# A Nanobody Against a Cyclic Nucleotide-Binding Domain

A lysine projects from a loop near the start of the target chain, marking one edge of a site that runs across valine-rich surface to an aspartate-rich loop. The target is a cyclic nucleotide-binding domain-containing protein from Alphaproteobacteria, and the binder is a 121-residue nanobody. All structures and binding outcomes here are computed, and none has been tested by experiment.

Target sequence: MEQVHLYKGEVAVMAGTEADHFFLVRHGRLTRVDINDKDSDYAENEMLGITNVLRRQAYRHTYVASLTTTLVKLDQSVITSRLAEQSKSFQALFGNIVGQLDGG

Starting nanobody: QVQLVESGGGSVQAGGSLRLSCAASGYTDSIDLVAWFRQAPGKGDERVAVIVTASGWPNYADSVKGRFTISQDNAKNTVYLQMNSLKPEDTALYYCASRSFDDPDGEYDNWGQGTQVTVSS

Backbone model:
Amino acid sequence: MEQVHLYKGEVAVMAGTEADHFFLVRHGRLTRVDINDKDSDYAENEMLGITNVLRRQAYRHTYVASLTTTLVKLDQSVITSRLAEQSKSFQALFGNIVGQLDGG
Amino acid sequence: QVQLVESGGGSVQAGGSLRLSCAASGYTDSIDLVAWFRQAPGKGDERVAVIVTASGWPNYADSVKGRFTISQDNAKNTVYLQMNSLKPEDTALYYCASRSFDDPDGEYDNWGQGTQVTVSS
């Protein structure tokens, strides 16, 4: 899998960027800078952009490395292959939930 | 410790321009974000612009996008807010704040006292 390495202060994902991949924070921390609300942190083992990738929507926010950070880039197959192993009723529930969420 | 001092406020007619300055002193290497906030009479605080000091990346509230520009001069430890095409609704106390990413609670650590901007029609 592809990794992305960032120094503190570098932009990881810019608002408006097409969401071809989502990200796992392997080490470090990202901060979502949201002008209209408090900034939000994403620590090790947290993910960002899952909803955007699944709904085929651009990222709505910019994420900045707030520590030296390593990200893992992941595509939707990581999710869709595991979802296909679930019951059809669960897959429908998951699809409805994803359809209601706002993306990052 | 970080101290922030704003300057450049004043009175201007609608359509005019002002440039605010936020001068930082003390332990300025700890500053990762600088934001401009404003408080109009009878309203809550609004963050209008923010800059990431390491990259220079800016972000703006929709209400000021295209009219305001945040910038920095790292040699002077100063952040600027260029305000163009000013409107009466921009009348507010403008103040800057700084944040260190080393503080994990996500809050701005240091606040200036503010500078008044008054826009008359």
């Amino acid at each position: 899998m592809e990794q992305v390495h960032l120094y503190k202060g570098e932009v990881a994902v810019m608002a408006g960027t097409e969401a071809d991949h989502f990200f796992l924070v392997r080490h470090g921390r990202l901060t979502r800078v949201d002008i209209n609300d408090k900034d939000s942190d994403y620590a090790e083992n947290e993910m960002l952009g899952i909803t955007n990738v699944l709904r085929r929507q651009a990222y709505r926010h910019t994420y900045v490395a707030s520590l030296t950070t390593t990200l893992v880039k992941l595509d939707q197959s990581v999710i869709t292959s595991r979802l296909a192993e679930q019951s059809k009723s669960f897959q429908a529930l998951f699809g409805n939930i994803v359809g209601q969420l706002d993306g990052g | 410790q970080v101290q922030l001092v704003e300057s450049g406020g004043g009175s201007v007619q609608a359509g005019g321009s002002l440039r605010l300055s936020c001068a930082a002193s003390g332990y300025t290497d700890s500053i990762d974000l600088v934001a401009w906030f404003r408080q109009a009479p009878g309203k809550g605080d609004e963050r209008v612009a923010v800059i990431v000091t390491a990259s220079g990346w800016p972000n703006y509230a929709d209400s000021v996008k295209g009219r305001f520009t945040i910038s920095q001069d790292n040699a002077k430890n100063t952040v600027y807010l260029q305000m163009n095409s000013l409107k009466p609704e921009d009348t507010a106390l403008y103040y800057c704040a700084s944040r260190s990413f080393d503080d994990p609670d996500g809050e701005y650590d240091n606040w200036g006292q503010g500078t008044q901007v008054t826009v008359s029609s």

Residues are numbered sequentially along each chain, without an antibody numbering scheme. Changes are always in the binder, and each trial is built on and compared with the running best, initially the starting design.

## CDR3 and its charged neighbors

Trial 1 makes R99I/F101Y/D102E/P104V. Binder Arg99 forms salt bridges with target Asp39 and Asp41, while Phe101 rests against target Lys8, Thr31, Val64 and Ser66 and hydrogen-bonds through its backbone to Arg29. Asp102 and Pro104 only graze the target. How does the reworked loop fare?

Result: The variant is a much poorer predicted binder, with no reliable placement on the target. Lost charge pairing or the added hydroxyl could contribute, but the changes cannot be separated.

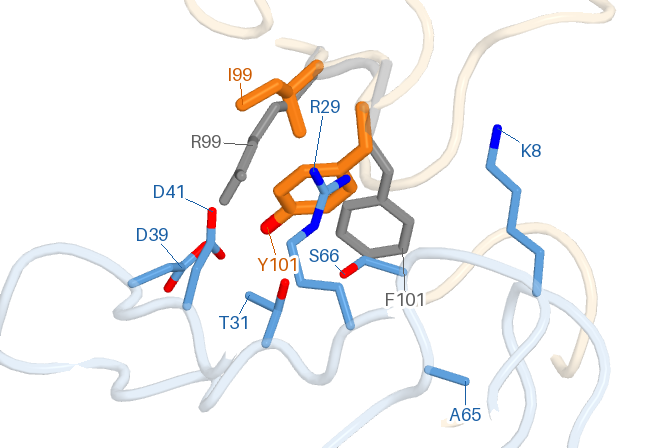
F101Y/R99I near target Lys8, Arg29, Asp39 and Asp41, with old side chains gray, new ones orange and target residues blue. Each close-up shows one of several predicted models, with close polar atoms joined by dashes; the text goes by what most predictions agree on, which may be fewer bonds.

Trial 2, F101I/D105S, replaces the same packed ring and an aspartate that brushes target Lys38. What happens when a branched side chain takes the ring's place?

Result: This pair gives a far poorer predicted binder whose position is uncertain. Isoleucine is hydrophobic, but may not cover the surface that a flat ring does.

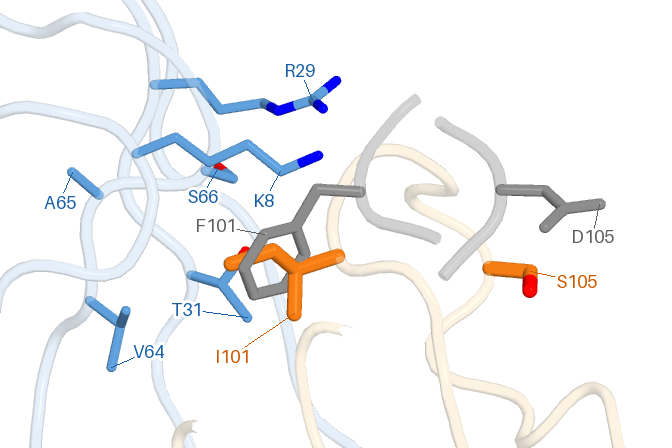
F101I/D105S with target Lys8, Thr31, Val64 and Ser66.

## CDR2 beside the target's glycine

Trial 3 makes V52W/N59L. Binder Val52 sits against target Gly9 and Val64, and Asn59 lightly touches target Val33 and Ile35. What does extra hydrophobic bulk do here?

Result: It makes a much poorer predicted binder, and no dependable complex emerges. Tryptophan may be too large for a position so close to the target's backbone.

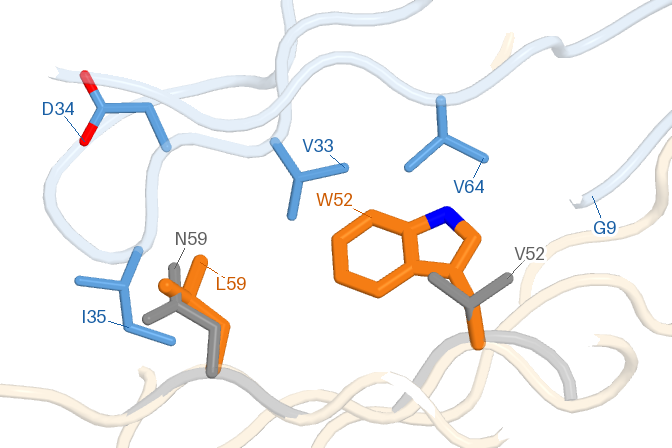
V52W/N59L with target Gly9, Val33, Ile35 and Val64.

Trial 4 is V52T/R99L/D105N. It revisits the valine against target Gly9 and Val64, the arginine paired with Asp39 and Asp41, and the aspartate near Lys38. How do substitutes of broadly similar size behave?

Result: The design is a far poorer predicted binder and lacks a trustworthy pose. Threonine brings a hydroxyl to a nonpolar contact, and leucine cannot pair with acids; either might be costly.

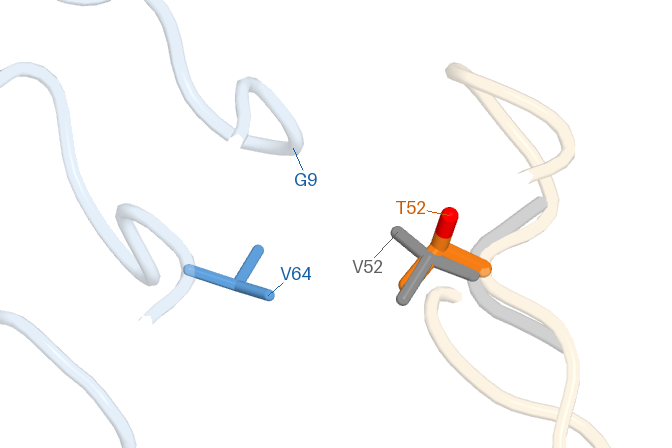
V52T with target Gly9 and Val64.

## Around the target's lysine

In trial 5, D32P/D102Q, binder Asp32 in CDR1 starts with a salt bridge to target Lys8, which Asp102 just reaches. What follows from neutralizing both?

Result: A much poorer predicted binder follows, with its docking unresolved. Lys8 probably prefers an acidic neighbor, although proline could also distort CDR1.

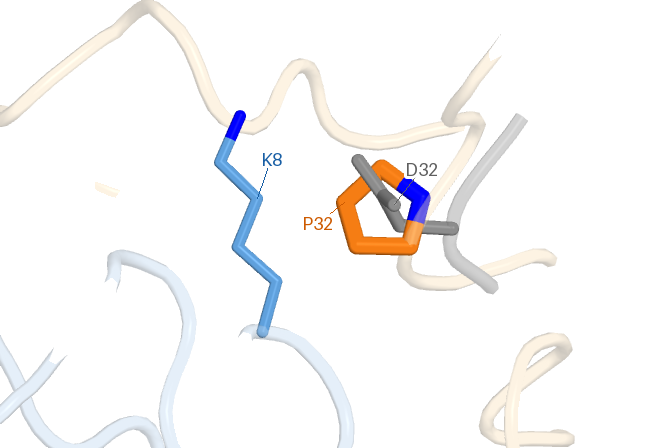
D32P with target Lys8.

Trial 6 makes A54L/F101Y. Binder Ala54 skims target Lys8 and Gly9, and Phe101 lies between Lys8 and the surface around Val64. What comes of enlarging both?

Result: This is a far poorer predicted binder, again without a credible pose. Tyrosine's hydroxyl may fit badly, but leucine could equally be responsible.

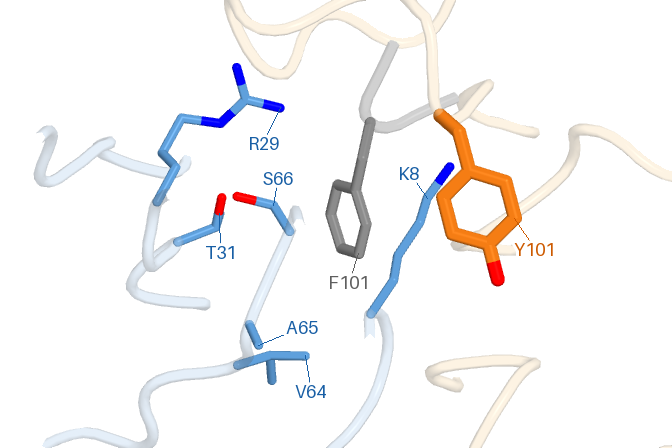
F101Y with target Lys8, Thr31, Val64 and Ser66.

## The aromatic contacts

Trial 7 makes W57T/R99E/F101D/D102W. Binder Trp57 covers target Val11, Val33 and Thr62, Arg99 pairs with Asp39 and Asp41, Phe101 packs around Val64, and Asp102 grazes Lys8. How does redistributing rings and charges play out?

Result: The outcome is a much poorer predicted binder that cannot be placed with confidence. Two packed rings disappear, and the new glutamate would probably repel the target's aspartates.

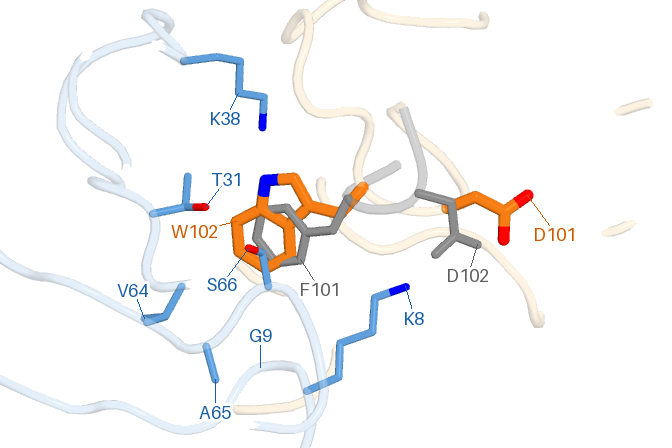
D102W/F101D with target Lys8, Thr31, Val64 and Ser66.

Trial 8, W57L/F101Q/P104R/E107A, changes those same rings, the proline just touching target Asp41, and a glutamate salt-bridged to target Lys38. What is the balance when CDR3 becomes more positive?

Result: The variant is a far poorer predicted binder with no settled orientation. Any attraction to the acidic loop may be outweighed by lost aromatic packing and the missing salt bridge.

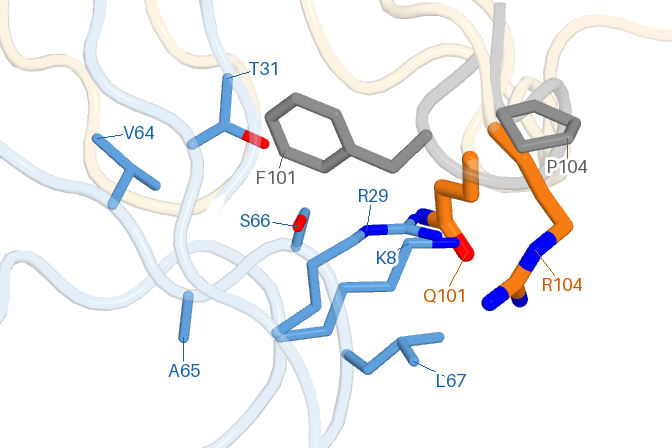
F101Q/P104R with target Lys8, Arg29, Val64 and Ser66.

Trial 9 makes W57Y/G106R. Binder Trp57 lies over target Val11, Val33 and Thr62, while Gly106 makes only glancing contact with Lys38. What do a smaller ring and a new charge bring?

Result: They give a better predicted binder, which becomes the running best. Tyr57 packs against target Val11 and Thr62 and hydrogen-bonds to Thr62, while Arg106 forms salt bridges with Asp39 and Asp41. Binder Val52 and Phe101 now reach target Val33, although framework Arg47 loses its bonds to target Asp34, Asp37 and Asp39. The new hydrogen bond and the charge pairing are both plausible sources of the gain.

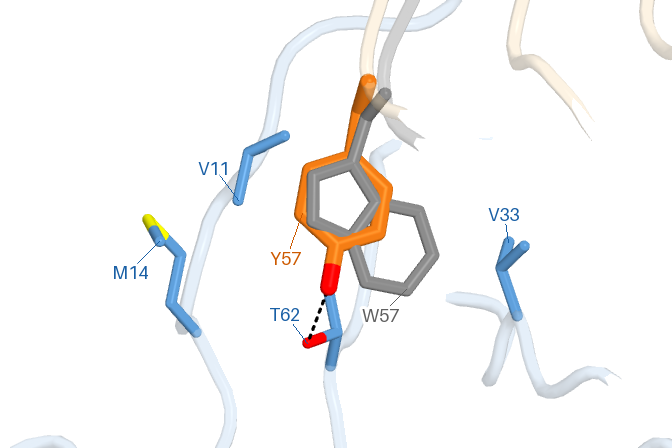
W57Y with target Val11, Met14, Val33 and Thr62.

## Where CDR2 and CDR3 meet the lysine's loop

Trial 10 is V52Q/S55T/D102L. In the running best, Val52 touches target Gly9 and Val33, Ser55 hydrogen-bonds to the backbone of Gly9, and Asp102 has a salt bridge with Lys8. How does this edge respond?

Result: The design is a much poorer predicted binder, its placement unreliable. Glutamine may be too long and polar for position 52, and leucine offers Lys8 no countercharge.

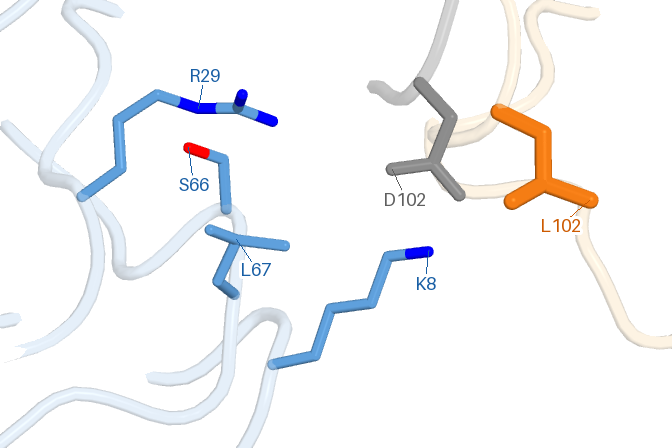
D102L with target Lys8, Arg29, Ser66 and Leu67.

Trial 11 makes D29G/V52A/A54V/D109K. Binder Val52 touches target Gly9 and Val33, and Ala54 also rests on Gly9. Binder Asp29 and Asp109 have no lasting contacts. What happens when valine and alanine trade places and the net charge rises?

Result: A better predicted binder emerges, and all these changes carry forward. Ala52 only brushes target Val64, Val54 packs on Gly9, and Gly29 and Lys109 stay clear of the target. Arg106 adds packing against target Asp41 but loses its salt bridge to Asp39; Ser55 loses its hydrogen bond and Phe101 its contact with target Val33. These contacts do not explain the gain, though a smaller residue at 52 might ease crowding.

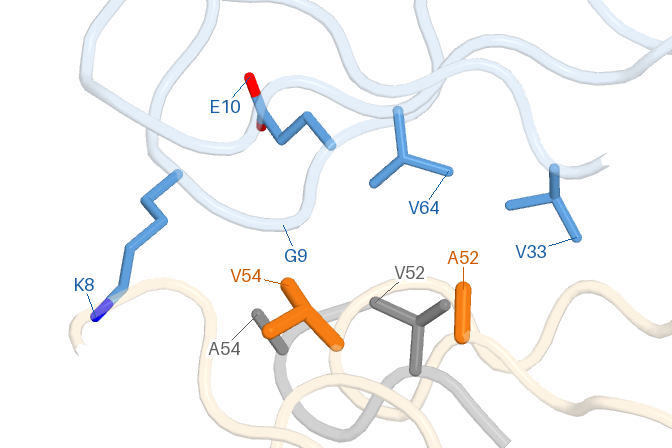
A54V/V52A with target Lys8, Gly9, Val33 and Val64.

Trial 12 makes P58G/R99K/D102E. Binder Pro58 has no persistent contact, Arg99 pairs with target Asp39, and Asp102 pairs with Lys8. What do a looser backbone and charge-preserving swaps do?

Result: The variant is a better predicted binder and takes over as the running best. Glu102 keeps the salt bridge, while neither Lys99 nor Gly58 holds a steady contact. Binder Val50 gains packing on target Asp34 and Tyr57 on target Val33, as Phe101 leaves Lys8. Glycine may let CDR2 settle differently, but no change is isolated. D102E also appeared in trial 1, so it is unlikely to explain that loss by itself.

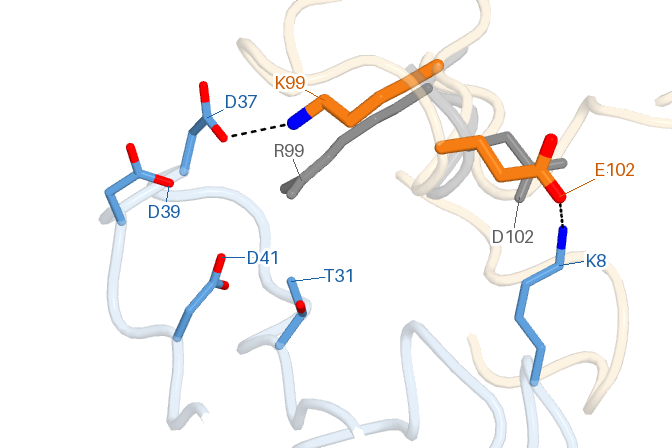
R99K/D102E with target Lys8, Asp37, Asp39 and Asp41.

## Across the central strands

Trial 13 makes V50M/Y57T/F101L/E102Q. Binder Val50 touches target Asp34 and Ile35. Tyr57 packs against target Met14, Val33 and Thr62, with a hydrogen bond to the last. Phe101 rests on Val64 and Ser66, and Glu102 pairs with Lys8. How do the substitutes compare?

Result: They make a far poorer predicted binder, with no convincing pose. Threonine keeps a hydroxyl and leucine stays hydrophobic, but probably neither matches a ring's shape, and the acid is gone too.

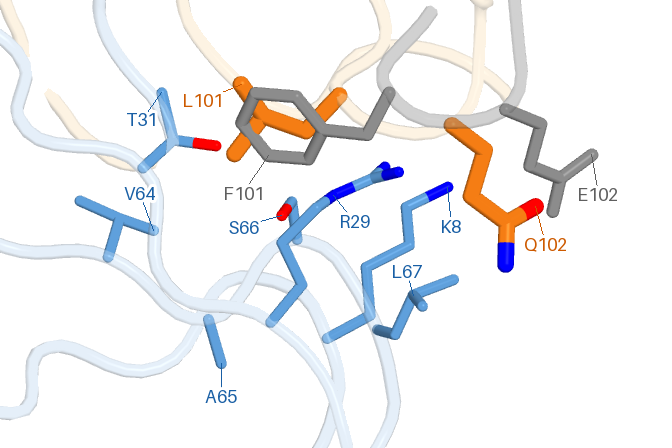
F101L/E102Q with target Lys8, Arg29, Val64 and Ser66.

Trial 14, V54N/Y57R/F101K/R106Q, replaces the valine on target Gly9, both rings, and the arginine that pairs with Asp41 while lying near target Arg29. What does a more polar face achieve?

Result: It is a much poorer predicted binder, and the complex is ill-defined. Charged side chains probably suit the nonpolar patches badly, and Lys101 could be repelled by target Lys8 and Arg29.

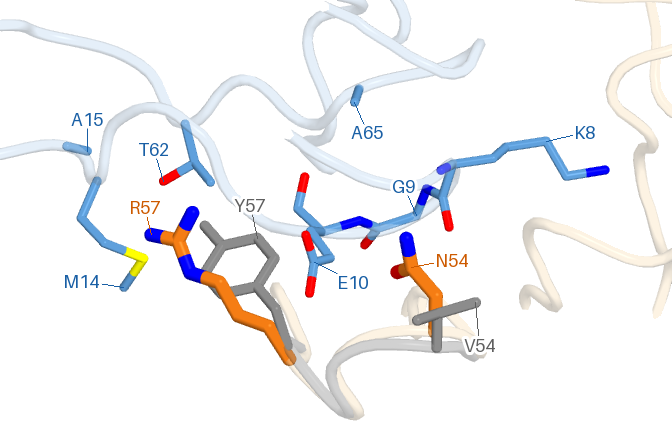
Y57R/V54N with target Lys8, Gly9, Met14 and Thr62.

## The acidic loop and its surroundings

Trial 15 makes D32G/N59S. Binder Asp32 pairs with target Lys8, and Asn59 now rests on Asp34 and hydrogen-bonds to the backbone of Ile35. What is the effect of shortening both?

Result: Shortening yields a far poorer predicted binder with no secure pose. Glycine cannot form the salt bridge, and serine may fall short of the target's backbone.

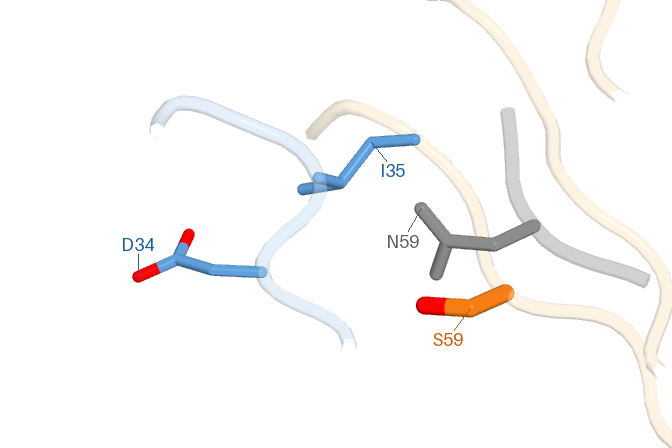
N59S with target Asp34 and Ile35.

Trial 16 is L33V/R106G. Binder Leu33 packs against target Val33, while Arg106 sits between the attraction of Asp41 and the repulsion of Arg29. Which influence counts for more?

Result: The variant is a much poorer predicted binder, its position in doubt. The salt bridge may be worth more than the repulsion costs, although trimming Leu33 could also weaken packing.

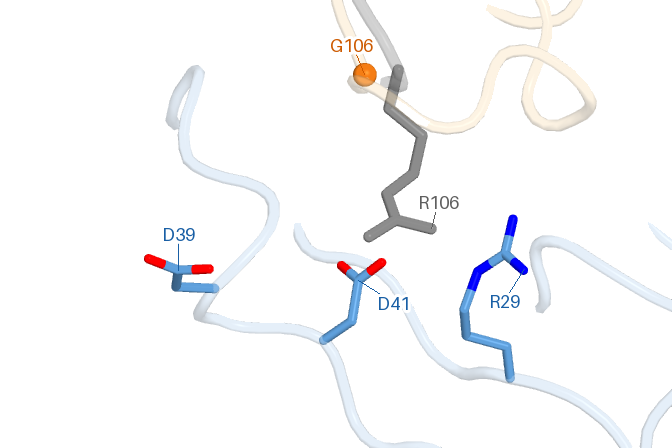
R106G with target Arg29, Asp39 and Asp41.

## The CDR2 tip and its neighbors

Trial 17 makes V54I/Y57L. Binder Val54 touches target Gly9, and Tyr57 spans target Met14, Val33 and Thr62, hydrogen-bonding to the threonine. How do aliphatic replacements perform?

Result: This pair is a far poorer predicted binder. Ile54 still touches Gly9, but Leu57 keeps only its packing on Thr62. The lost hydrogen bond and reduced coverage point to position 57 as the likelier cause.

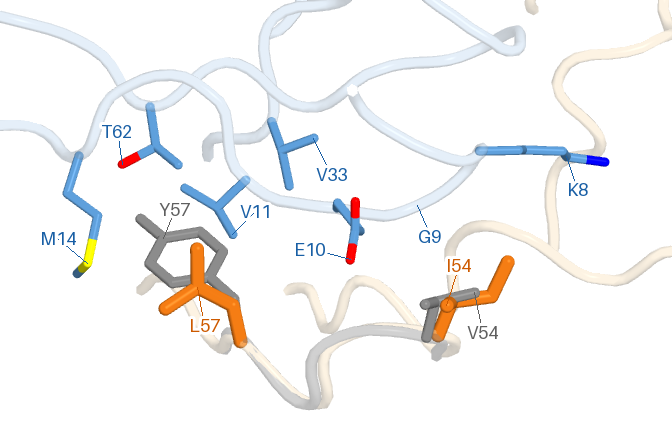
Y57L/V54I with target Gly9, Met14, Val33 and Thr62.

Trial 18 makes N59P/K99P/F101L/R106Y. Binder Asn59 bonds to the backbone of target Ile35, Lys99 has no stable partner, Phe101 covers Val64 and Ser66, and Arg106 pairs with Asp41. What do prolines and a relocated ring do?

Result: They produce a much poorer predicted binder that finds no reliable pose. Polar links and aromatic packing are removed together, and the prolines may bend the backbone unfavorably.

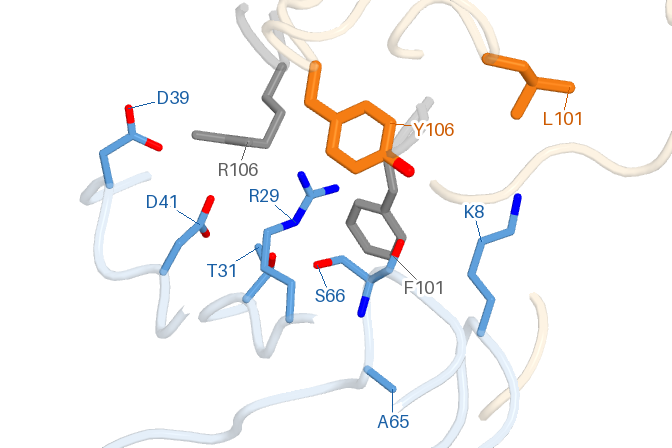
F101L/R106Y with target Arg29, Asp39, Asp41 and Ser66.

## What the target asks of a binder

The overall best is the design from trial 12, carrying D29G/V52A/A54V/W57Y/P58G/R99K/D102E/G106R/D109K. It is a far better predicted binder than the start, with a moderately confident modeled interface.

Final nanobody: QVQLVESGGGSVQAGGSLRLSCAASGYTGSIDLVAWFRQAPGKGDERVAVIATVSGYGNYADSVKGRFTISQDNAKNTVYLQMNSLKPEDTALYYCASKSFEDPDREYKNWGQGTQVTVSS

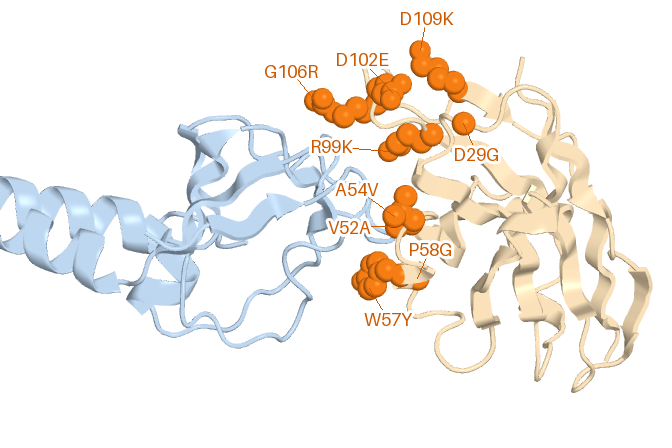
The whole final complex, with the target pale blue, the binder pale orange and side chains that differ from the start as orange spheres.

The predictions favor two aromatic anchors on the binder. Tyr57 covers target Met14, Val33 and Thr62 and supplies a hydrogen bond, while Phe101 lies on Val64 and Ser66 with its backbone bonded to Arg29. Between and beside them, modest hydrophobic side chains fit: Leu33 on target Val33, Val50 on Ile35, Val54 on Gly9, and a small alanine at 52.

At the edges, they favor complementary charges: binder Asp32 and an acid at 102 for target Lys8, Arg106 for Asp41, and framework Arg47 for Asp37. Binder Asn59 adds a hydrogen bond to the target's backbone.

The predictions weigh against nonaromatic residues at 57, any tested replacement for Phe101, bulky or polar residues at 52, loss of the positive charge at 99, and removal of the acids facing Lys8. Because every trial combines changes, these preferences remain inferences from patterns across the designs.